Variants of a minibinder against lysozyme

Target, lysozyme: MDEDNEAQLVVELRVDEGVRYTPYRDTKGFLTVGAGHNLDASPLPDGWTYPLTDDLVNVLLESDLQNVFDDLDNALPWWRGMDDVRQRVICNMCFNLGLTKLLGFRNTLTAMRQGRYADAATGMLASAWASQVGARAARLANMMKNGV

Starting binder: SKDKAIIVVNRVFEIAFQEVLKASGQPDDSPEDIEILLRILSELTKKLAKLTPENIEILYDKRDAEPEEFMKLFRELAQ

The predicted pose of the binder on its target:
Amino acid sequence: MDEDNEAQLVVELRVDEGVRYTPYRDTKGFLTVGAGHNLDASPLPDGWTYPLTDDLVNVLLESDLQNVFDDLDNALPWWRGMDDVRQRVICNMCFNLGLTKLLGFRNTLTAMRQGRYADAATGMLASAWASQVGARAARLANMMKNGV
Amino acid sequence: SKDKAIIVVNRVFEIAFQEVLKASGQPDDSPEDIEILLRILSELTKKLAKLTPENIEILYDKRDAEPEEFMKLFRELAQ
Repeated sequence: MDEDNEAQLVVELRVDEGVRYTPYRDTKGFLTVGAGHNLDASPLPDGWTYPLTDDLVNVLLESDLQNVFDDLDNALPWWRGMDDVRQRVICNMCFNLGLTKLLGFRNTLTAMRQGRYADAATGMLASAWASQVGARAARLANMMKNGV
Repeated sequence: SKDKAIIVVNRVFEIAFQEVLKASGQPDDSPEDIEILLRILSELTKKLAKLTPENIEILYDKRDAEPEEFMKLFRELAQ
């Protein structure tokens, strides 16, 4: 993902995940901080203290995004062949769902790979995920369909 | 700022999505309802593209208004 596209994705994820500067437990009991960072899965580097600064929140988010890029590179290597907007969509989905749940979108992912973006957007909105996240899924599906 | 623009977009789409949910229950129950939602979102995207940075600030400041009041303001600013 080019540098400018990653910067835009960071802005979108900060909005979509919200930003917290001290740890809290989410409704599923996961210890969380920053922009959706799961502390139970990935402890902070040694020497970091709370509250986090915005710069450290972004460092953490960019590190988590590198894991998303690695997951997508291994499982869905065609993802980098899409345009910038659709790259941001699949990364946002992977960040939110995790790779395992994203891979369950078989027909949707096939449509993305084949450039059938209207079909992919339909598949996104037909999911239980869309009902759970609401406006986030609507915005991402519209970005998938229209490429803006 | 870019974050305010995304928040305004999300608010517009949240209102539209909730109106579809009220009318049908869940969009995934009917392919026709999903197509209607996608058409509505596409039309709203065209209106959102007309907003100036000043209009984004106005809508951001009113983001917690009642849905009908917010959408009326959005449509006025997006003309």

All structures and binding outcomes described here were computed, not measured.

Variant 1. The binder change D3E was a predicted gain for binding. On the first helix, D3 had only grazed target V11 and V15, whereas E3 lay against V15 and formed a salt bridge with target R14. The extra methylene probably brought the carboxylate within reach of the arginine. Although binder D28 lost its contact with target A126, this variant became the running best.

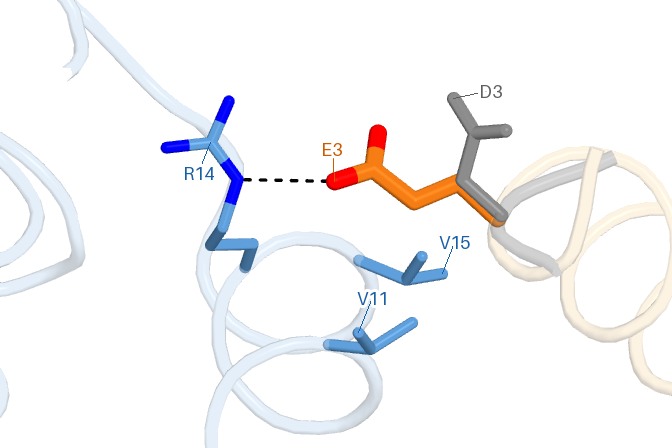
D3E beside target V11, R14 and V15, with the old side chain in gray, the new in orange and target residues in blue. Dashes in these pictures mark polar contacts in a single prediction; the text goes by what most predictions agree on, which may be fewer bonds.

Variant 2. Flag on D28Q with I34A: a large predicted affinity gain. In the binder's loop, D28 had no stable partner, while Q28 met target S127 and A128 and hydrogen-bonded to S131. On the second helix, I34 had covered target T122, L125 and A126, and A34 kept only L125. Either the new loop contacts or relief of crowding could have helped, but the changes were not separated. Both were carried forward.

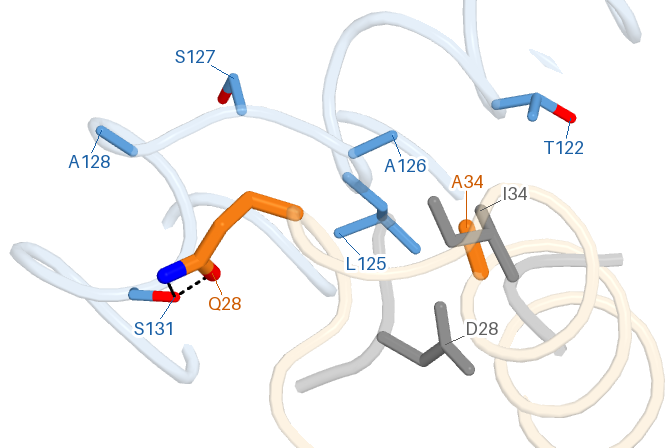
D28Q and I34A near target T122, L125, A126, S127, A128 and S131, with the old binder overlaid on the new pose.

Variant 3. With F13Y, the binder's modelled hold on the target loosened sharply. Both rings reached from the first helix to target A138, R139 and N142, and tyrosine added a hydrogen bond to N142. Binder E35 also picked up target T122. These contacts did not explain the loss, and the running best kept F13.

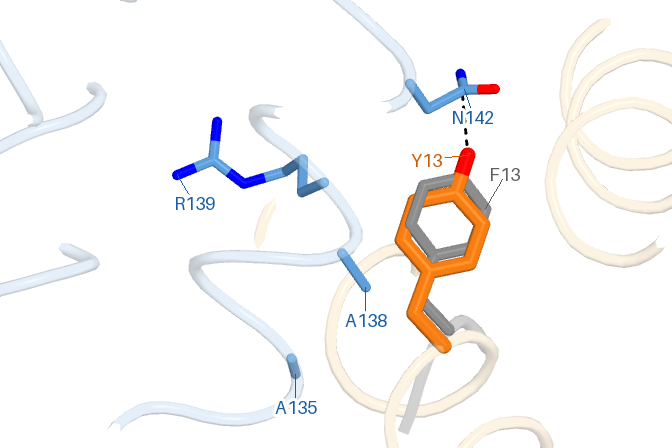
F13Y among target A135, A138, R139 and N142.

Variant 4. L38F was a large loss for predicted binding. On the second helix, phenylalanine touched the same target residues as leucine: A121, T122, L125, A141 and K145. Elsewhere, binder I6, F13 and Q28 lost contact with target R139, A138 and S127, respectively. The larger, more rigid ring may have fitted poorly and shifted the binder. L38 stayed.

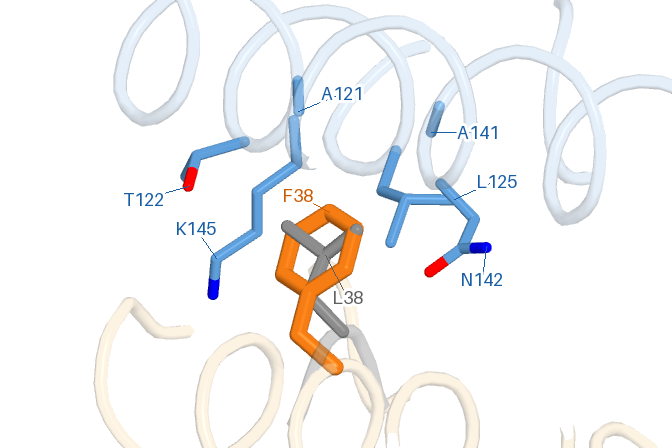
L38F surrounded by target A121, T122, L125, A141, N142 and K145.

Variant 5. Flag on F13D with Q26S: a large computed affinity loss. Where F13 had rested on target A138, R139 and N142, D13 only skimmed the first two. In the loop, S26 gave up the faint contact of Q26 with target S131, while binder S42 gained a hydrogen bond to target K145. Losing the ring's broad surface seemed the likelier cause, though it was not isolated. Neither change was kept.

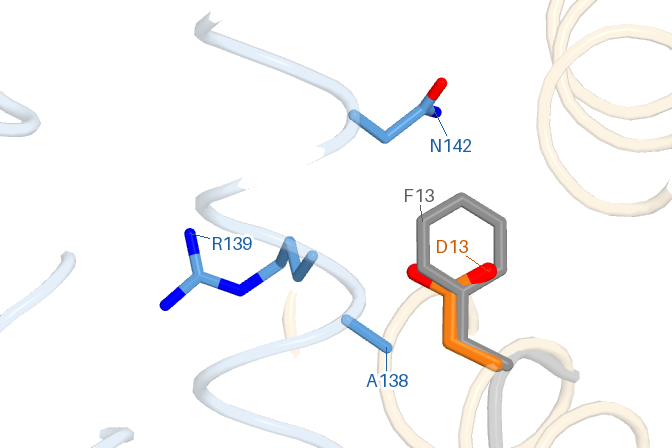
F13D beside target A138, R139 and N142.

Variant 6. With D29L, the binder's predicted hold tightened. Loop residue D29 had made no lasting contact, and L29 only brushed target L125, A126 and S131. Binder N10 and E14 gained contact with target A135, as did binder F17 with target A130, while Q28 lost its hydrogen bond to target S131. The benefit may have been indirect, through a resettling of the loop and first helix. D29L joined the running best.

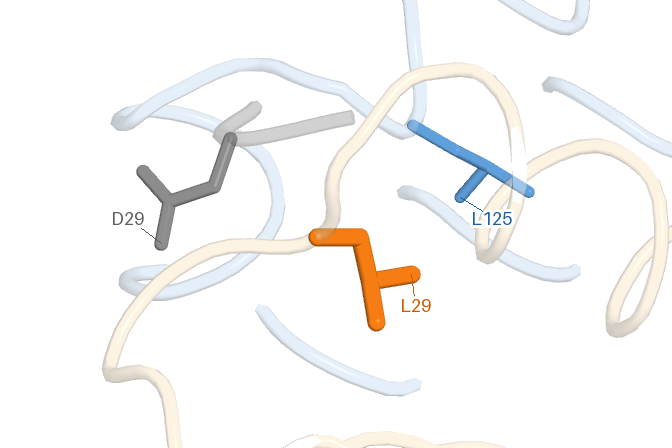
D29L near target L125, with the old binder overlaid on the new pose.

Variant 7. S30D was predicted to be binding-neutral. Serine and aspartate alike scarcely reached target A126 from the loop, so the new charge apparently had little to interact with. The running best stood.

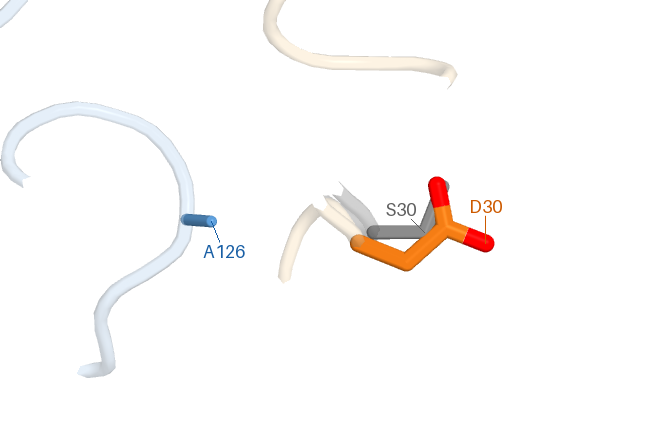
S30D next to target A126.

Variant 8. Flag on L41V: little expected effect on affinity. On the second helix, L41 had spanned target A138 and N142, but the shorter valine reached only N142. Binder F13 also lost its contact with that asparagine. This thinner packing appeared tolerable, but the change was not adopted.

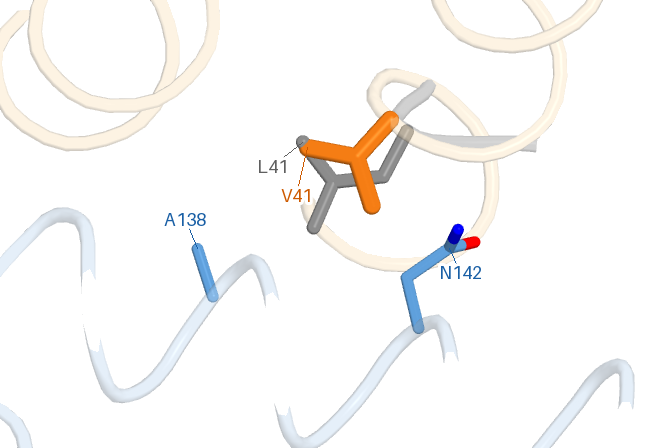
L41V facing target A138 and N142.

Variant 9. With K2Q, the modelled hold was essentially unchanged. At the start of the first helix, K2 had lightly touched target Q8 and V11, while Q2 hydrogen-bonded to the former and leaned on the latter. A bond at the rim may do little more than replace one to water. K2 was retained.

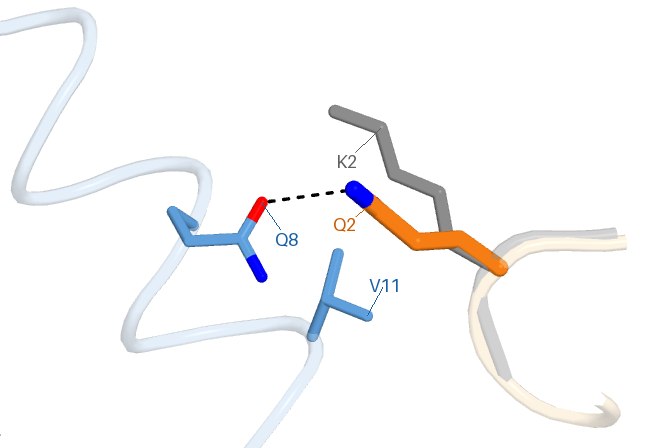
K2Q alongside target Q8 and V11.

Variant 10. V9T with E35K was neutral for computed binding. Binder position 9 still touched target R139, and position 35 still touched target T122, although Q28 no longer rested on target A128. Neither the added hydroxyl nor the reversed charge found a new partner, which may explain the flat result. Both were left behind.

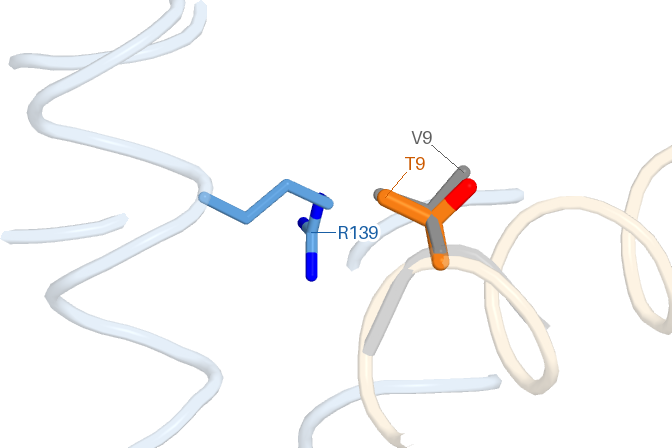
V9T against target R139.

Variant 11. Flag on I6V: about the same predicted affinity. On the first helix, I6 had contacted target V11, E12, V15 and R139, and valine kept only the last two. Binder K2 settled against target V11, perhaps making up for some of the lost surface. The running best kept I6.

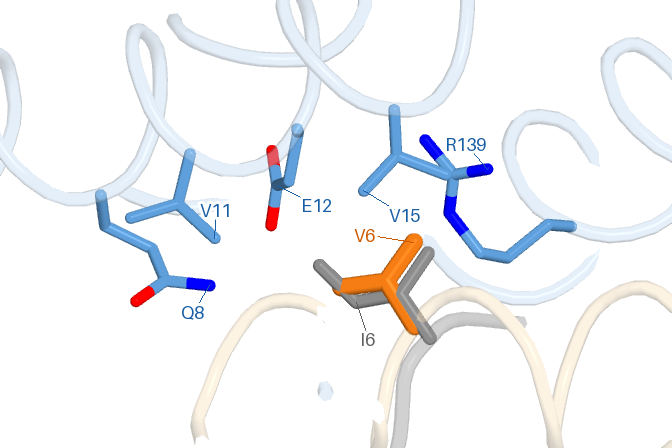
I6V among target Q8, V11, E12, V15 and R139.

Variant 12. With L38G, the predicted hold loosened greatly. L38 had nestled among target A121, T122, L125, A141 and K145, but the glycine variant could not be placed reliably on the target. Removing the side chain probably emptied an important hydrophobic site, and glycine may also have destabilized the helix. The change was dropped.

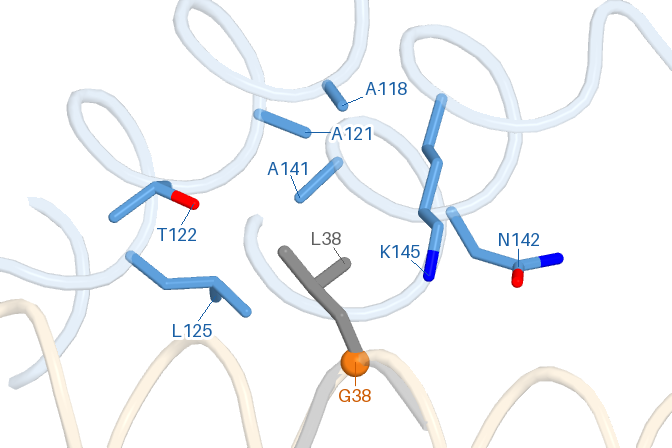
L38G near target A121, T122, L125, A141 and K145, with the variant overlaid on the earlier design's pose.

Variant 13. N10E was binding-neutral in the predictions. On the first helix, N10 had touched target A135 and hydrogen-bonded to R139. E10 contacted both and formed a salt bridge with R139, but also came close to the negative charge of target D16. Attraction and repulsion may have cancelled, and N10 stayed.

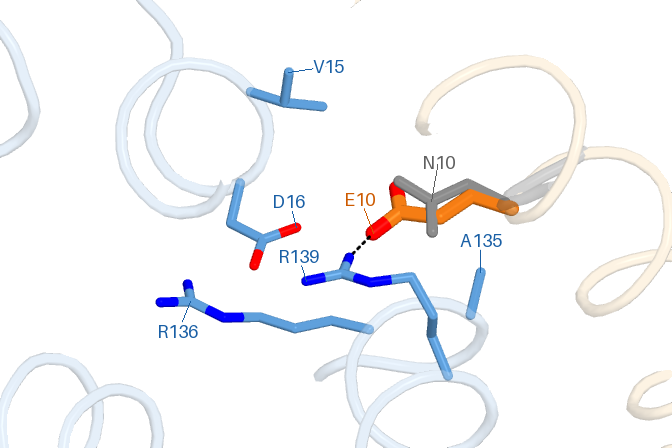
N10E with target V15, D16, A135, R136 and R139.

Variant 14. Flag on A34G: no clear shift in computed affinity. In the running best, A34 lay against target T122, L125 and A126, whereas glycine hardly reached even L125. Binder L29 closed in on that leucine, possibly compensating. The methyl group appeared dispensable, though A34 was retained.

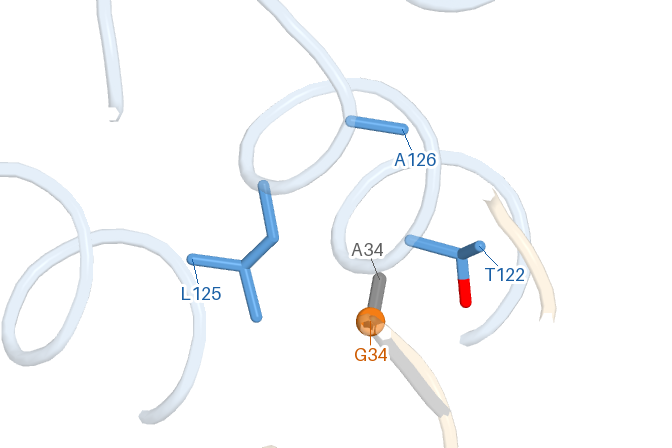
A34G opposite target T122, L125 and A126.

Variant 15. With F13Y and F17Y, the modelled hold stayed about level. Y13 again kept the ring contacts and hydrogen-bonded to target N142. One helical turn along, F17 had touched target A130 and G134, while Y17 kept G134 and hydrogen-bonded to the backbone of A130 and S131. Binder P27 lost its backbone bond to target S131. Since F13Y alone had fared much worse, Y17 may have offset it, or the intervening D29L may have made it tolerable. Neither tyrosine was carried forward.

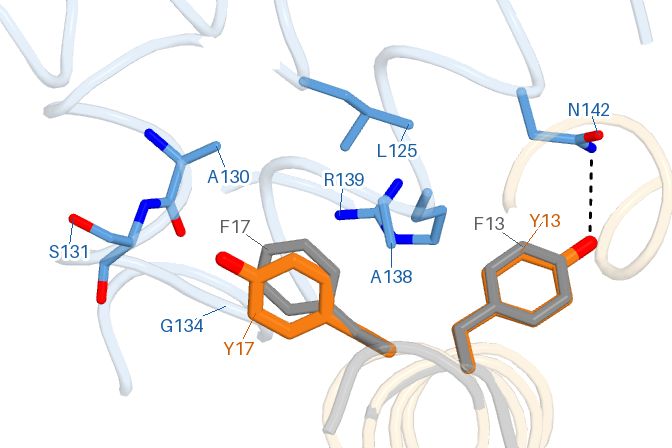
F13Y and F17Y along target A130, S131, G134, A138, R139 and N142.

Variant 16. E3P was neutral for predicted binding. Proline gave up the salt bridge to target R14 and the contact with V15, resting on V11 instead. Proline is often tolerated in a helix's first turn, and its nonpolar contact may have substituted for the ion pair. The running best kept E3.

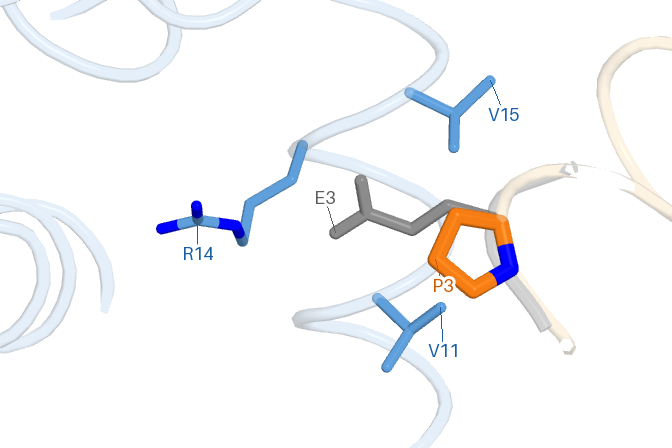
E3P beside target V11, R14 and V15.

Variant 17. Flag on E35N: little movement in expected affinity. On the second helix, E35 had leaned on target T122, and N35 hydrogen-bonded to it. Trading one modest interaction for another apparently mattered little, and the change was not kept.

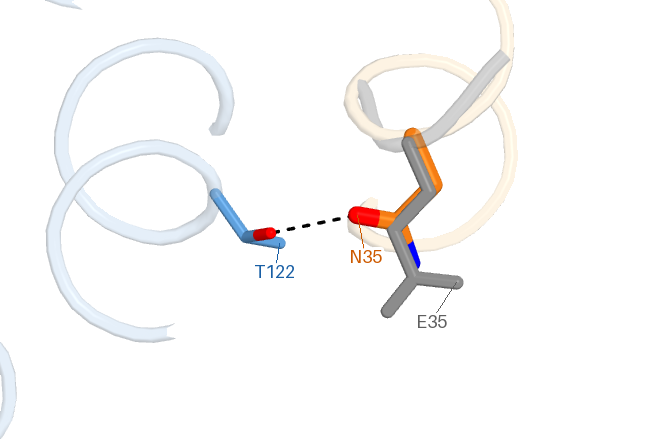
E35N next to target T122.

Variant 18. With K2I and A34L, the computed hold loosened severely. K2 had grazed target Q8 and V11, and A34 had fitted against target T122, L125 and A126, but the variant gave no trustworthy bound arrangement. Crowding by leucine would agree with the good showing of small residues at position 34, although K2I could not be excluded as a cause. Both changes were discarded.

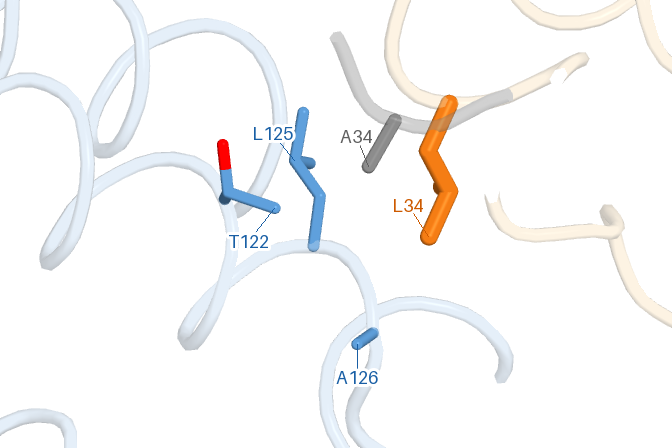
A34L facing target T122, L125 and A126.

The best design overall was variant 6, which carried D3E, D28Q, D29L and I34A and was predicted to bind far better than the start.

Final binder: SKEKAIIVVNRVFEIAFQEVLKASGQPQLSPEDAEILLRILSELTKKLAKLTPENIEILYDKRDAEPEEFMKLFRELAQ

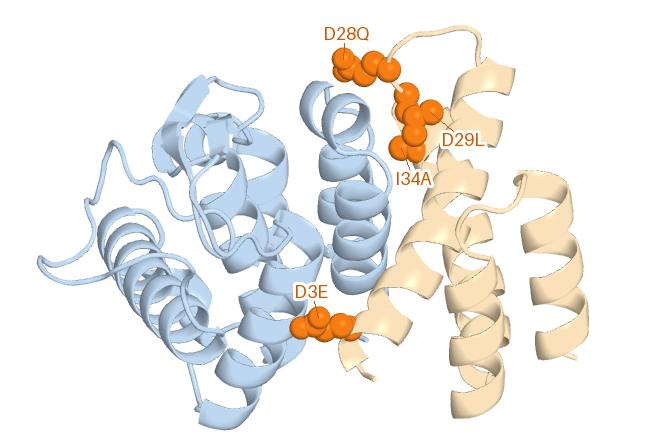
The final complex, with the target in pale blue, the binder in pale orange and side chains that differ from the start as orange spheres.

The predictions favored an interface built around binder L38 and F13. Position 38 called for a medium-sized aliphatic side chain among target A121, T122, L125, A141 and K145, since both phenylalanine and glycine were very costly. Position 13 was best served by phenylalanine against target A138, R139 and N142. Binder S42 and T45 supplied hydrogen bonds to target N146 and N142, respectively, but were never varied.

Around this core, the favored combination had a small residue at binder position 34 facing target L125, with glutamine at 28 and leucine at 29 replacing two loop aspartates. Position 3 did better with glutamate reaching target R14 than with aspartate, though proline served about as well. Positions 2, 6, 9, 10, 30, 35 and 41 each tolerated a substitution, and an added hydrogen bond or salt bridge did not reliably improve predicted binding. The predictions argued against resizing L38, against tyrosine alone at 13 and, less certainly because these came in pairs of changes, against aspartate at 13 or bulk at 34.